# Antibody Fv variants against a Nocardia DUF397 protein

The target was a DUF397 domain-containing protein from Nocardia: MTTRLRPGWRKSSYSSNGGASCVEVKFAGASVFVRDSKYLRDPANNPAAQPIIELRAADWPHFLTLAVGRTTTPVAGLRSLTRHADDSITITATDGTSLTYTPDEWTAFLAGIRAGEFAAA

The starting Fv, with its heavy chain (HC) and light chain (LC) each numbered sequentially, was: VH: QITLKESGPTLVKPTQTLTLTCTFSGFSLSTSGVIISWIRQPPGKALEWLASIYYDDWKYNNPSLKSRLTVTKDTSKNQVVLTMTNMDPVDTATYYCARFPEFYTDDDNAYIWGQGTLVTVSS VL: DIQMTQSPSSLSTSVGDRVTITCRASQDIIYNLAWYQQKPGKAPKLLIYAASHLQSGVASRFSGSGSGTDFTFTISSLQPEDVATYFCQQEETDKLTFGQGTKLEIK

Predicted complex (target, then binder):
Amino acid sequence: MTTRLRPGWRKSSYSSNGGASCVEVKFAGASVFVRDSKYLRDPANNPAAQPIIELRAADWPHFLTLAVGRTTTPVAGLRSLTRHADDSITITATDGTSLTYTPDEWTAFLAGIRAGEFAAA
Amino acid sequence: QITLKESGPTLVKPTQTLTLTCTFSGFSLSTSGVIISWIRQPPGKALEWLASIYYDDWKYNNPSLKSRLTVTKDTSKNQVVLTMTNMDPVDTATYYCARFPEFYTDDDNAYIWGQGTLVTVSS
Amino acid sequence: DIQMTQSPSSLSTSVGDRVTITCRASQDIIYNLAWYQQKPGKAPKLLIYAASHLQSGVASRFSGSGSGTDFTFTISSLQPEDVATYFCQQEETDKLTFGQGTKLEIK
């Protein structure tokens, strides 16, 4: 029987300003959730409408490999991962939910991946 | 209409095991994002969280009471059960079950508490 | 563990007065704070979630503000039915923690 705690939202330790603008990841059983920490910083945004992408925990290692550029194979549950001309990144789930990250946010996330900070348990 | 109601003994002797049942209606425990928590309030004191059980069967007990607490659910009966061993007079409190959301939502029923049940631990 | 410290512990004021209650978290919880009202013999009732978002059906005289570690709950004009204990709860972690409460009374 596992005694593992259900972790909250995880951020890269390489994020500036204590992760106020970053990729956030939550591991929750068979699912991994991804959101954008800056959404809640705007008081005009509705917390109940925050975009959150859900991936299967089984597909998470594949997503990490895709994110760092070690594969081009599509990830189940994602429609696309697009790098724009300004180096911002958009990930779009198959249900149309979309998250766009600044180059700084994405760079910090990749540094966190390479440091092993987002490995599922 | 969503409701939660606590049931069980109102008087327990020291060393006995307390079993409380939370019976709910108007939702399924398997509904994504639903958390059922047990929380107690000693007379005149702050609320204290005891344990939570999640829609995906993940469980988390207050570490200070961990060995004394067991939380289980029966989705078919719409019930969550708290068992607390080795009761002591300091455990006298009103015991609540409550529904909480894992993620923010505009659902009016996301935060619902039962009425509470007073459990007195006395010889 | 995240500890929540409320101030004041009790408050007695007049109908129509502005009421302010503060809550301080022992570490950064961003916006993840709820405010509850509890009347004697009743279960707590959610008033505010995510620091500043009013729950449906809650009167507009109630409001919340703050982020990080310092949060404020305000009643703009106290009404007789607002006599209750008010407390905050952090929503950042799965180990729920509550403020000790502020008992509000009318002079």

All structures and binding outcomes here were computed rather than measured.

## CDR-H2 and the CDR3 loops near the target's N-terminus

In simulations of the complex, the variant with Y to V at HC position 60 and D to S at LC position 94 bound far more favorably than the start. LC D94 had only grazed target R6, whereas serine packed against it and hydrogen-bonded to its backbone. HC V60 gave up the tyrosine's packing on target L5, while neighboring HC N61 gained a backbone hydrogen bond with target T2. Elsewhere, HC W58 reached target P7 and LC Y31 lost target R41. Smaller side chains may have let the target's N-terminal backbone approach more closely. This became the working design.

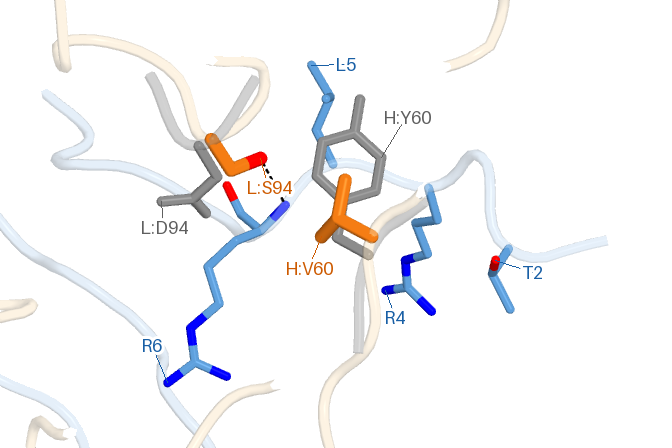
D to S at LC position 94 and Y to V at HC position 60 near target T2, R4, L5 and R6, with old side chains gray, new ones orange and target residues blue. The close-ups each come from a single predicted structure, whose polar contacts are dashed; the discussion ignores those that don't recur across predictions.

Combining Y to H at HC position 55, E to D at HC position 102, Y to T at HC position 104 and I to P at LC position 30 made predicted binding much weaker. No reliable pose emerged. HC E102 had formed salt bridges with target R6 and K26, which the shorter aspartate may struggle to reach, and HC Y104 had rested on target P47.

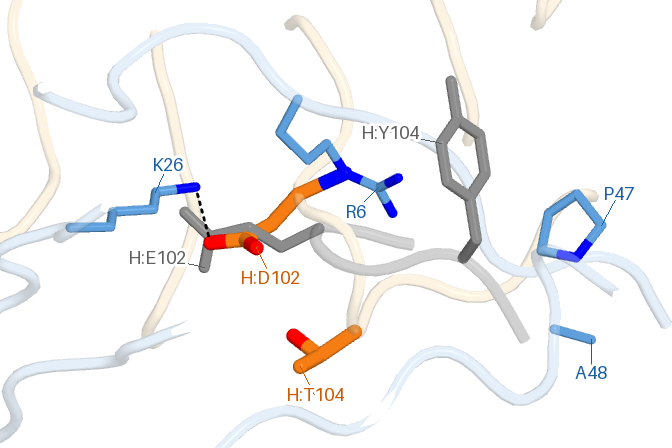
E to D at HC position 102 and Y to T at HC position 104, with target R6, K26, P47 and A48.

With W to K at HC position 58, F to M at HC position 100, T to I at HC position 105 and K to S at LC position 95, the modelled association seemed to deteriorate sharply. The new contacts were uncertain. HC W58 had lain along target R4 through P7, and LC K95 against target L5. Replacing a broad ring with a positive charge beside arginines was a plausible cause.

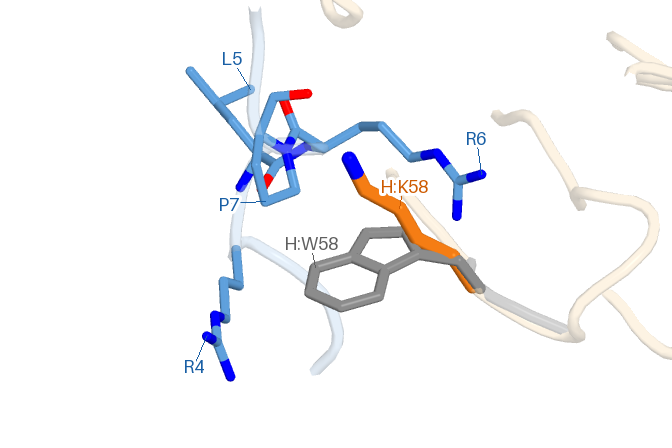
W to K at HC position 58, overlaid on the working design's pose beside target R4 through P7.

Introducing W to Y at HC position 58 and A to V at LC position 50 greatly lowered predicted affinity. LC V50 still met target P47, but HC Y58 kept only target R6 from the stretch that tryptophan had covered. The bond between HC N61 and target T2 also disappeared. The smaller ring probably supported this segment less well, although valine may have contributed.

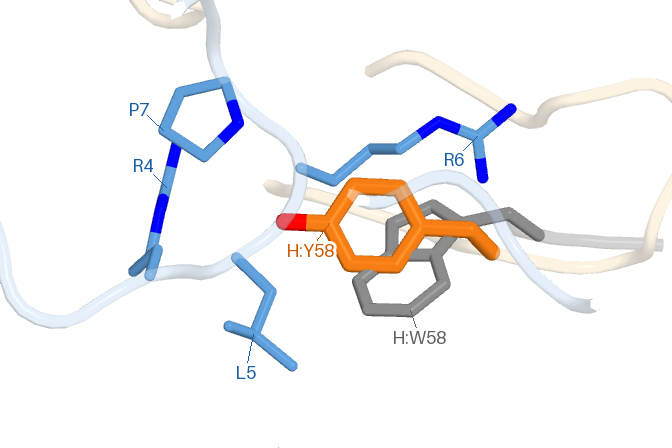
W to Y at HC position 58 beside target R4, L5, R6 and P7.

## CDR-L1 and the positions around target R6

The computed outcome of Y to F at HC position 54, V to I at HC position 60, I to D at LC position 30 and Y to F at LC position 31 was a gain in binding. HC F54 stayed against target R6, and LC F31 added target P47 to its contact with L40, a nonpolar patch suited to phenylalanine. HC I60 made no steady contact, and LC D30 only brushed target M1.

The pose shifted, bringing HC S32 to target F33 and E54 and HC Y55 to target A28, while HC W58 left target R4 and L5. No single substitution could be credited, and all four were carried into the new working design.

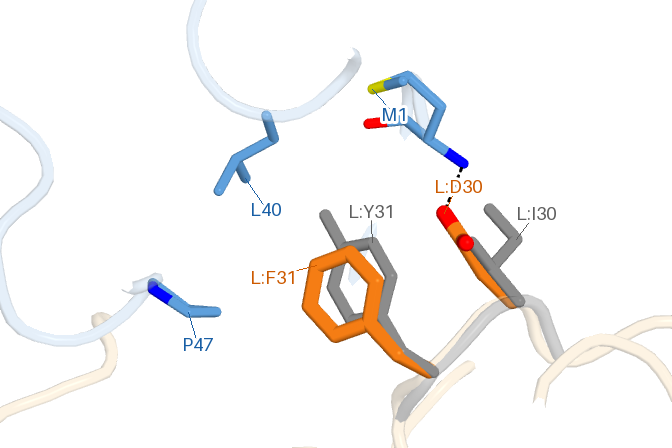
Y to F at LC position 31 and I to D at LC position 30 near target M1, L40 and P47, with the old binder overlaid on the new pose.

In simulations, the variant with E to W at HC position 102 and E to Y at LC position 92 bound far less favorably than the working design. It could not be placed with confidence. Tryptophan could not replace the salt bridges from HC E102 to target R6 and K26. That seemed the likelier cause, since LC E92 had bonded to target L5 through its backbone.

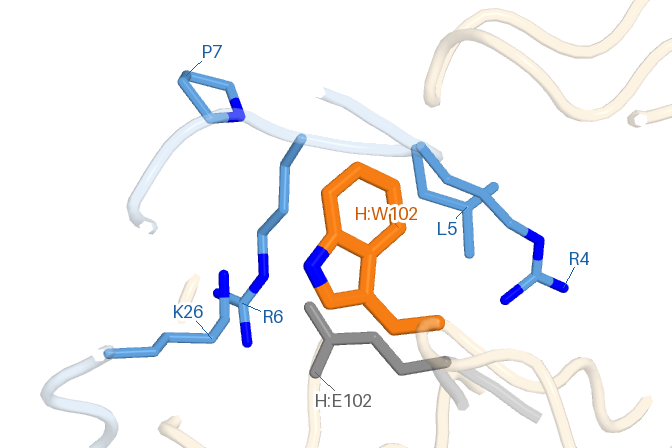
E to W at HC position 102, overlaid on the working design's pose near target R4 through P7 and K26.

Reverting F to Y at HC position 54 and S to D at LC position 94 made predicted binding far weaker. Either ring at HC position 54 lay against target R6. LC S94, however, had packed against target L5 and hydrogen-bonded to its backbone, whereas aspartate only leaned on target R6. The pose moved, and HC S32 lost target F33 and E54. This suggested that a small, neutral hydrogen-bond donor suited LC position 94.

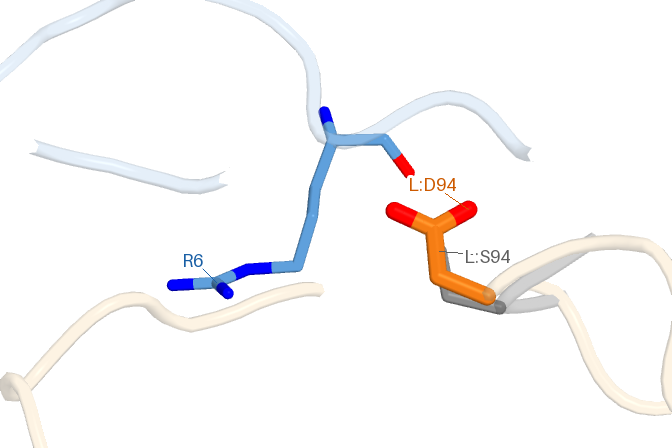
S to D at LC position 94 beside target R6, with the old binder overlaid on the new pose.

With F to Y at HC position 54, D to G at HC position 57, T to I at HC position 105 and F to Y at LC position 31, the modelled association seemed to worsen greatly. HC D57 and T105 had made little or no contact. Added hydroxyls may have fitted poorly near target R6, L40 and P47, or glycine may have loosened CDR-H2, but without a dependable structure the cause remained open.

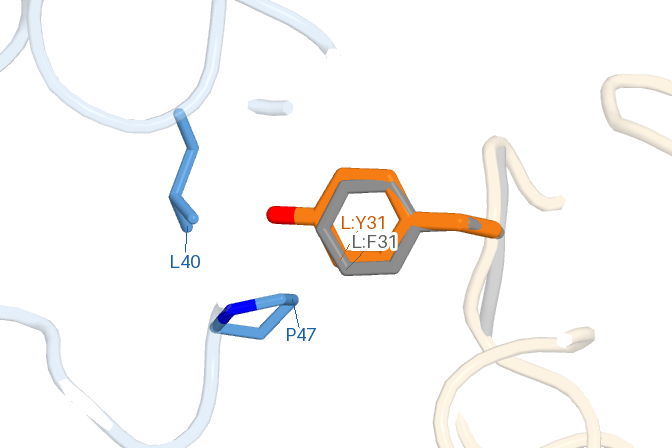
F to Y at LC position 31, overlaid on the working design's pose beside target L40 and P47.

## CDR-H2 and CDR-H3 around target R4, R6 and A28

Introducing D to S at HC position 56, P to A at HC position 101, Y to R at HC position 104 and S to T at LC position 94 sharply lowered predicted affinity. The pose was unresolved. Serine removed the charge that had paired HC D56 with target R6, and arginine put a positive charge where HC Y104 had hydrogen-bonded to target R4. Both plausibly worsened the match to this basic segment.

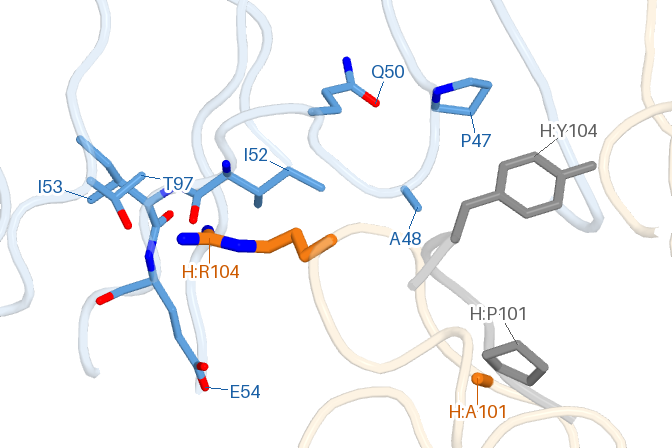
Y to R at HC position 104 and P to A at HC position 101, overlaid on the working design's pose with target P47, A48, I52 and E54.

The computed outcome of Y to W at HC position 55 and P to Q at HC position 101 was a large loss of binding. HC W55 still covered target A28 and F33, and HC Q101 kept the backbone hydrogen bond to target R4, so the contacts did not explain the result. Proline may have helped hold CDR-H3 in shape.

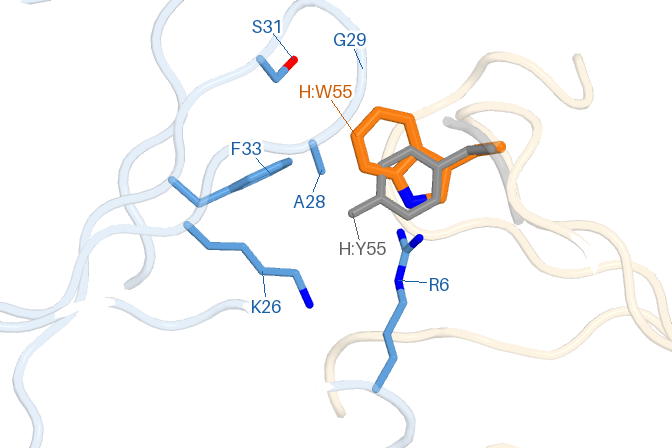
Y to W at HC position 55 among target R6, K26, A28 and F33.

In simulations, the variant with D to W at HC position 56, T to Y at HC position 105, E to W at LC position 91 and T to F at LC position 93 bound much less favorably than the working design. No trustworthy pose was found. HC D56 and LC E91 had formed salt bridges with target R6 and R4, respectively, so lost charge and added bulk were both likely costs.

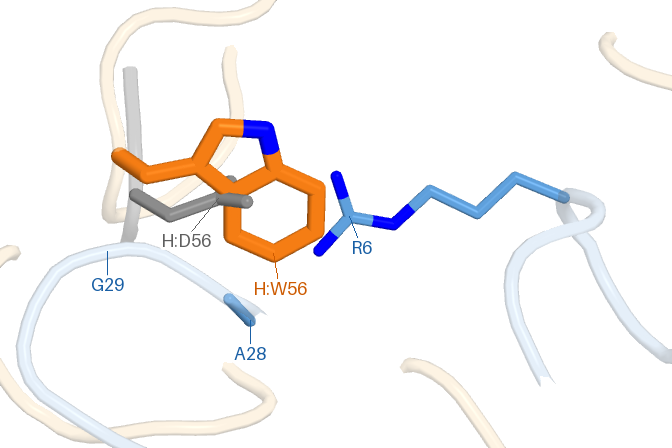
D to W at HC position 56, overlaid on the working design's pose near target R6, A28 and G29.

Pairing T to Y at HC position 105 with F to L at LC position 31 made predicted binding much weaker. The geometry was uncertain. Leucine may have covered target L40 and P47 less well than the flat ring had, or tyrosine may have been crowded where HC T105 had just reached target A48.

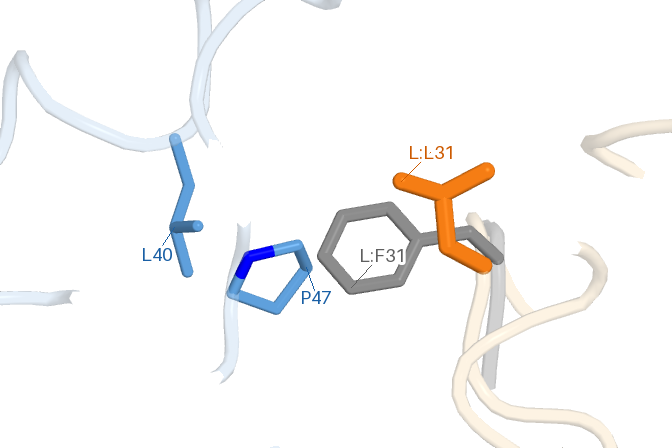
F to L at LC position 31, overlaid on the working design's pose beside target L40 and P47.

With Y to D at HC position 55 and Y to W at HC position 104, the modelled association seemed to deteriorate markedly. HC D55 lost the ring's packing against target A28 and F33, a nonpolar surface ill suited to a carboxylate. HC W104 lay against target L40 and P47 but lacked tyrosine's hydrogen bond to target R4. The pose shifted, pulling HC S32 off target F33 and E54.

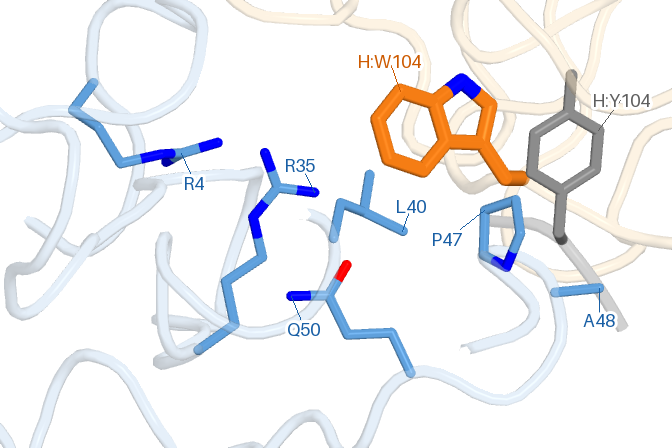
Y to W at HC position 104 among target R4, L40, P47 and A48.

Introducing D to R at HC position 56 and T to M at LC position 93 greatly reduced expected affinity. The complex could not be modelled reliably. LC T93 had only skimmed target L5, so the likelier explanation was the charge reversal, which would turn the attraction between HC position 56 and target R6 into repulsion.

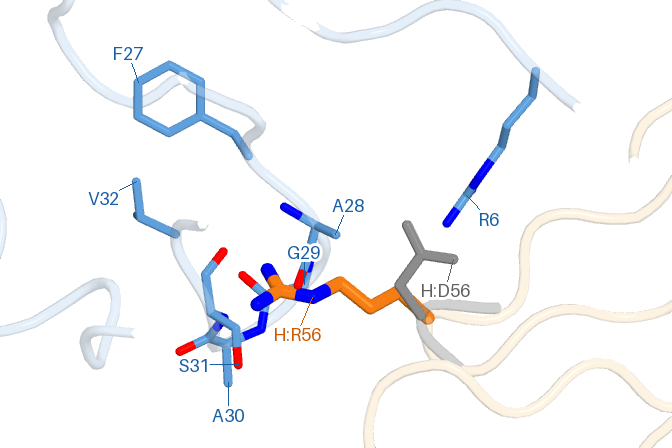
D to R at HC position 56, overlaid on the working design's pose near target R6 and F27 through V32.

## CDR-H1 and the positions around target L5

The computed outcome of S to Y at HC position 32 and I to G at HC position 35 was a steep loss of binding. No clear pose emerged. Tyrosine may have been too large where HC S32 had fitted against target F33 and hydrogen-bonded to target E54. HC I35 had hardly met target L5, but glycine there could have weakened the loop's support.

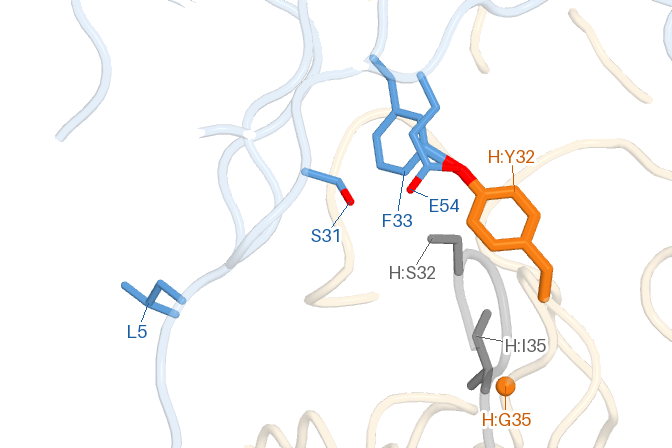
S to Y at HC position 32 and I to G at HC position 35, with target L5, S31, F33 and E54.

In simulations, the variant with I to V at HC position 35, W to K at HC position 58, F to Y at LC position 31 and S to D at LC position 94 bound far less favorably than the working design. Its contacts could not be assigned. It replaced the ring beside target R6 with a positive charge and removed the serine that had bonded to target L5, either of which could have mattered.

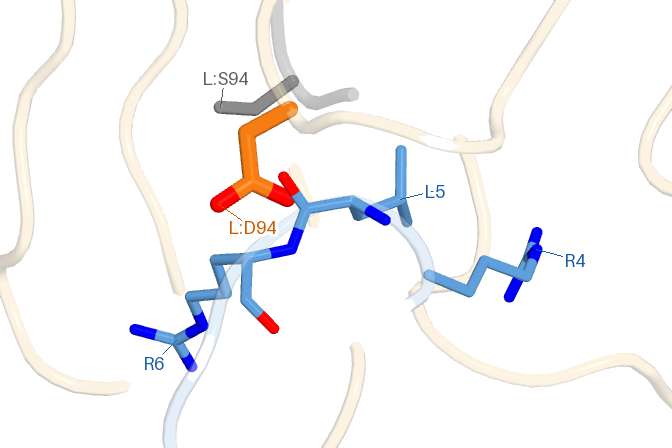
S to D at LC position 94, overlaid on the working design's pose beside target R4, L5 and R6.

## The whole interface

The best design was the fifth variant, predicted to bind far better than the start through a confidently modelled interface. Its HC carried Y to F at position 54 and Y to I at position 60. Its LC carried I to D at position 30, Y to F at position 31 and D to S at position 94.

Its sequence was: VH: QITLKESGPTLVKPTQTLTLTCTFSGFSLSTSGVIISWIRQPPGKALEWLASIFYDDWKINNPSLKSRLTVTKDTSKNQVVLTMTNMDPVDTATYYCARFPEFYTDDDNAYIWGQGTLVTVSS VL: DIQMTQSPSSLSTSVGDRVTITCRASQDIDFNLAWYQQKPGKAPKLLIYAASHLQSGVASRFSGSGSGTDFTFTISSLQPEDVATYFCQQEETSKLTFGQGTKLEIK

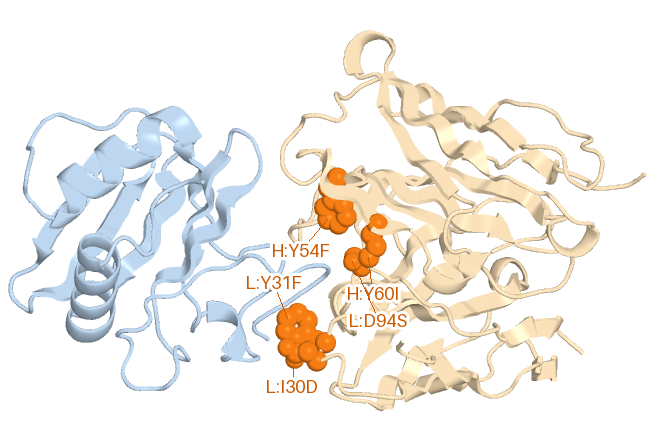
The final complex, with the target pale blue, the binder pale orange and side chains that differ from the start as orange spheres.

Because every variant combined substitutions, preferences at single positions were inferences. The predictions favored acidic side chains facing the target's basic residues: HC D56 at R6, HC E102 at R6 and K26, and LC E91 at R4. They also favored small hydrogen-bonding residues, with LC S94 at the backbone of target L5 and HC S32 at target E54.

Aromatic rings supplied much of the packing. HC F54 and W58 lay against target R6, HC Y55 against target A28 and F33, HC Y104 against target R4 and P47, and LC F31 against target L40 and P47. HC F103, which was never varied, covered target W9, K26, F33 and I52.

The predictions argued against removing those acids, adding positive charge near target R4 or R6, or placing aspartate at LC position 94 or HC position 55. They also disfavored variants with extra bulk at HC positions 32 and 105, without HC P101, or with resized rings at HC positions 55, 58 and 104.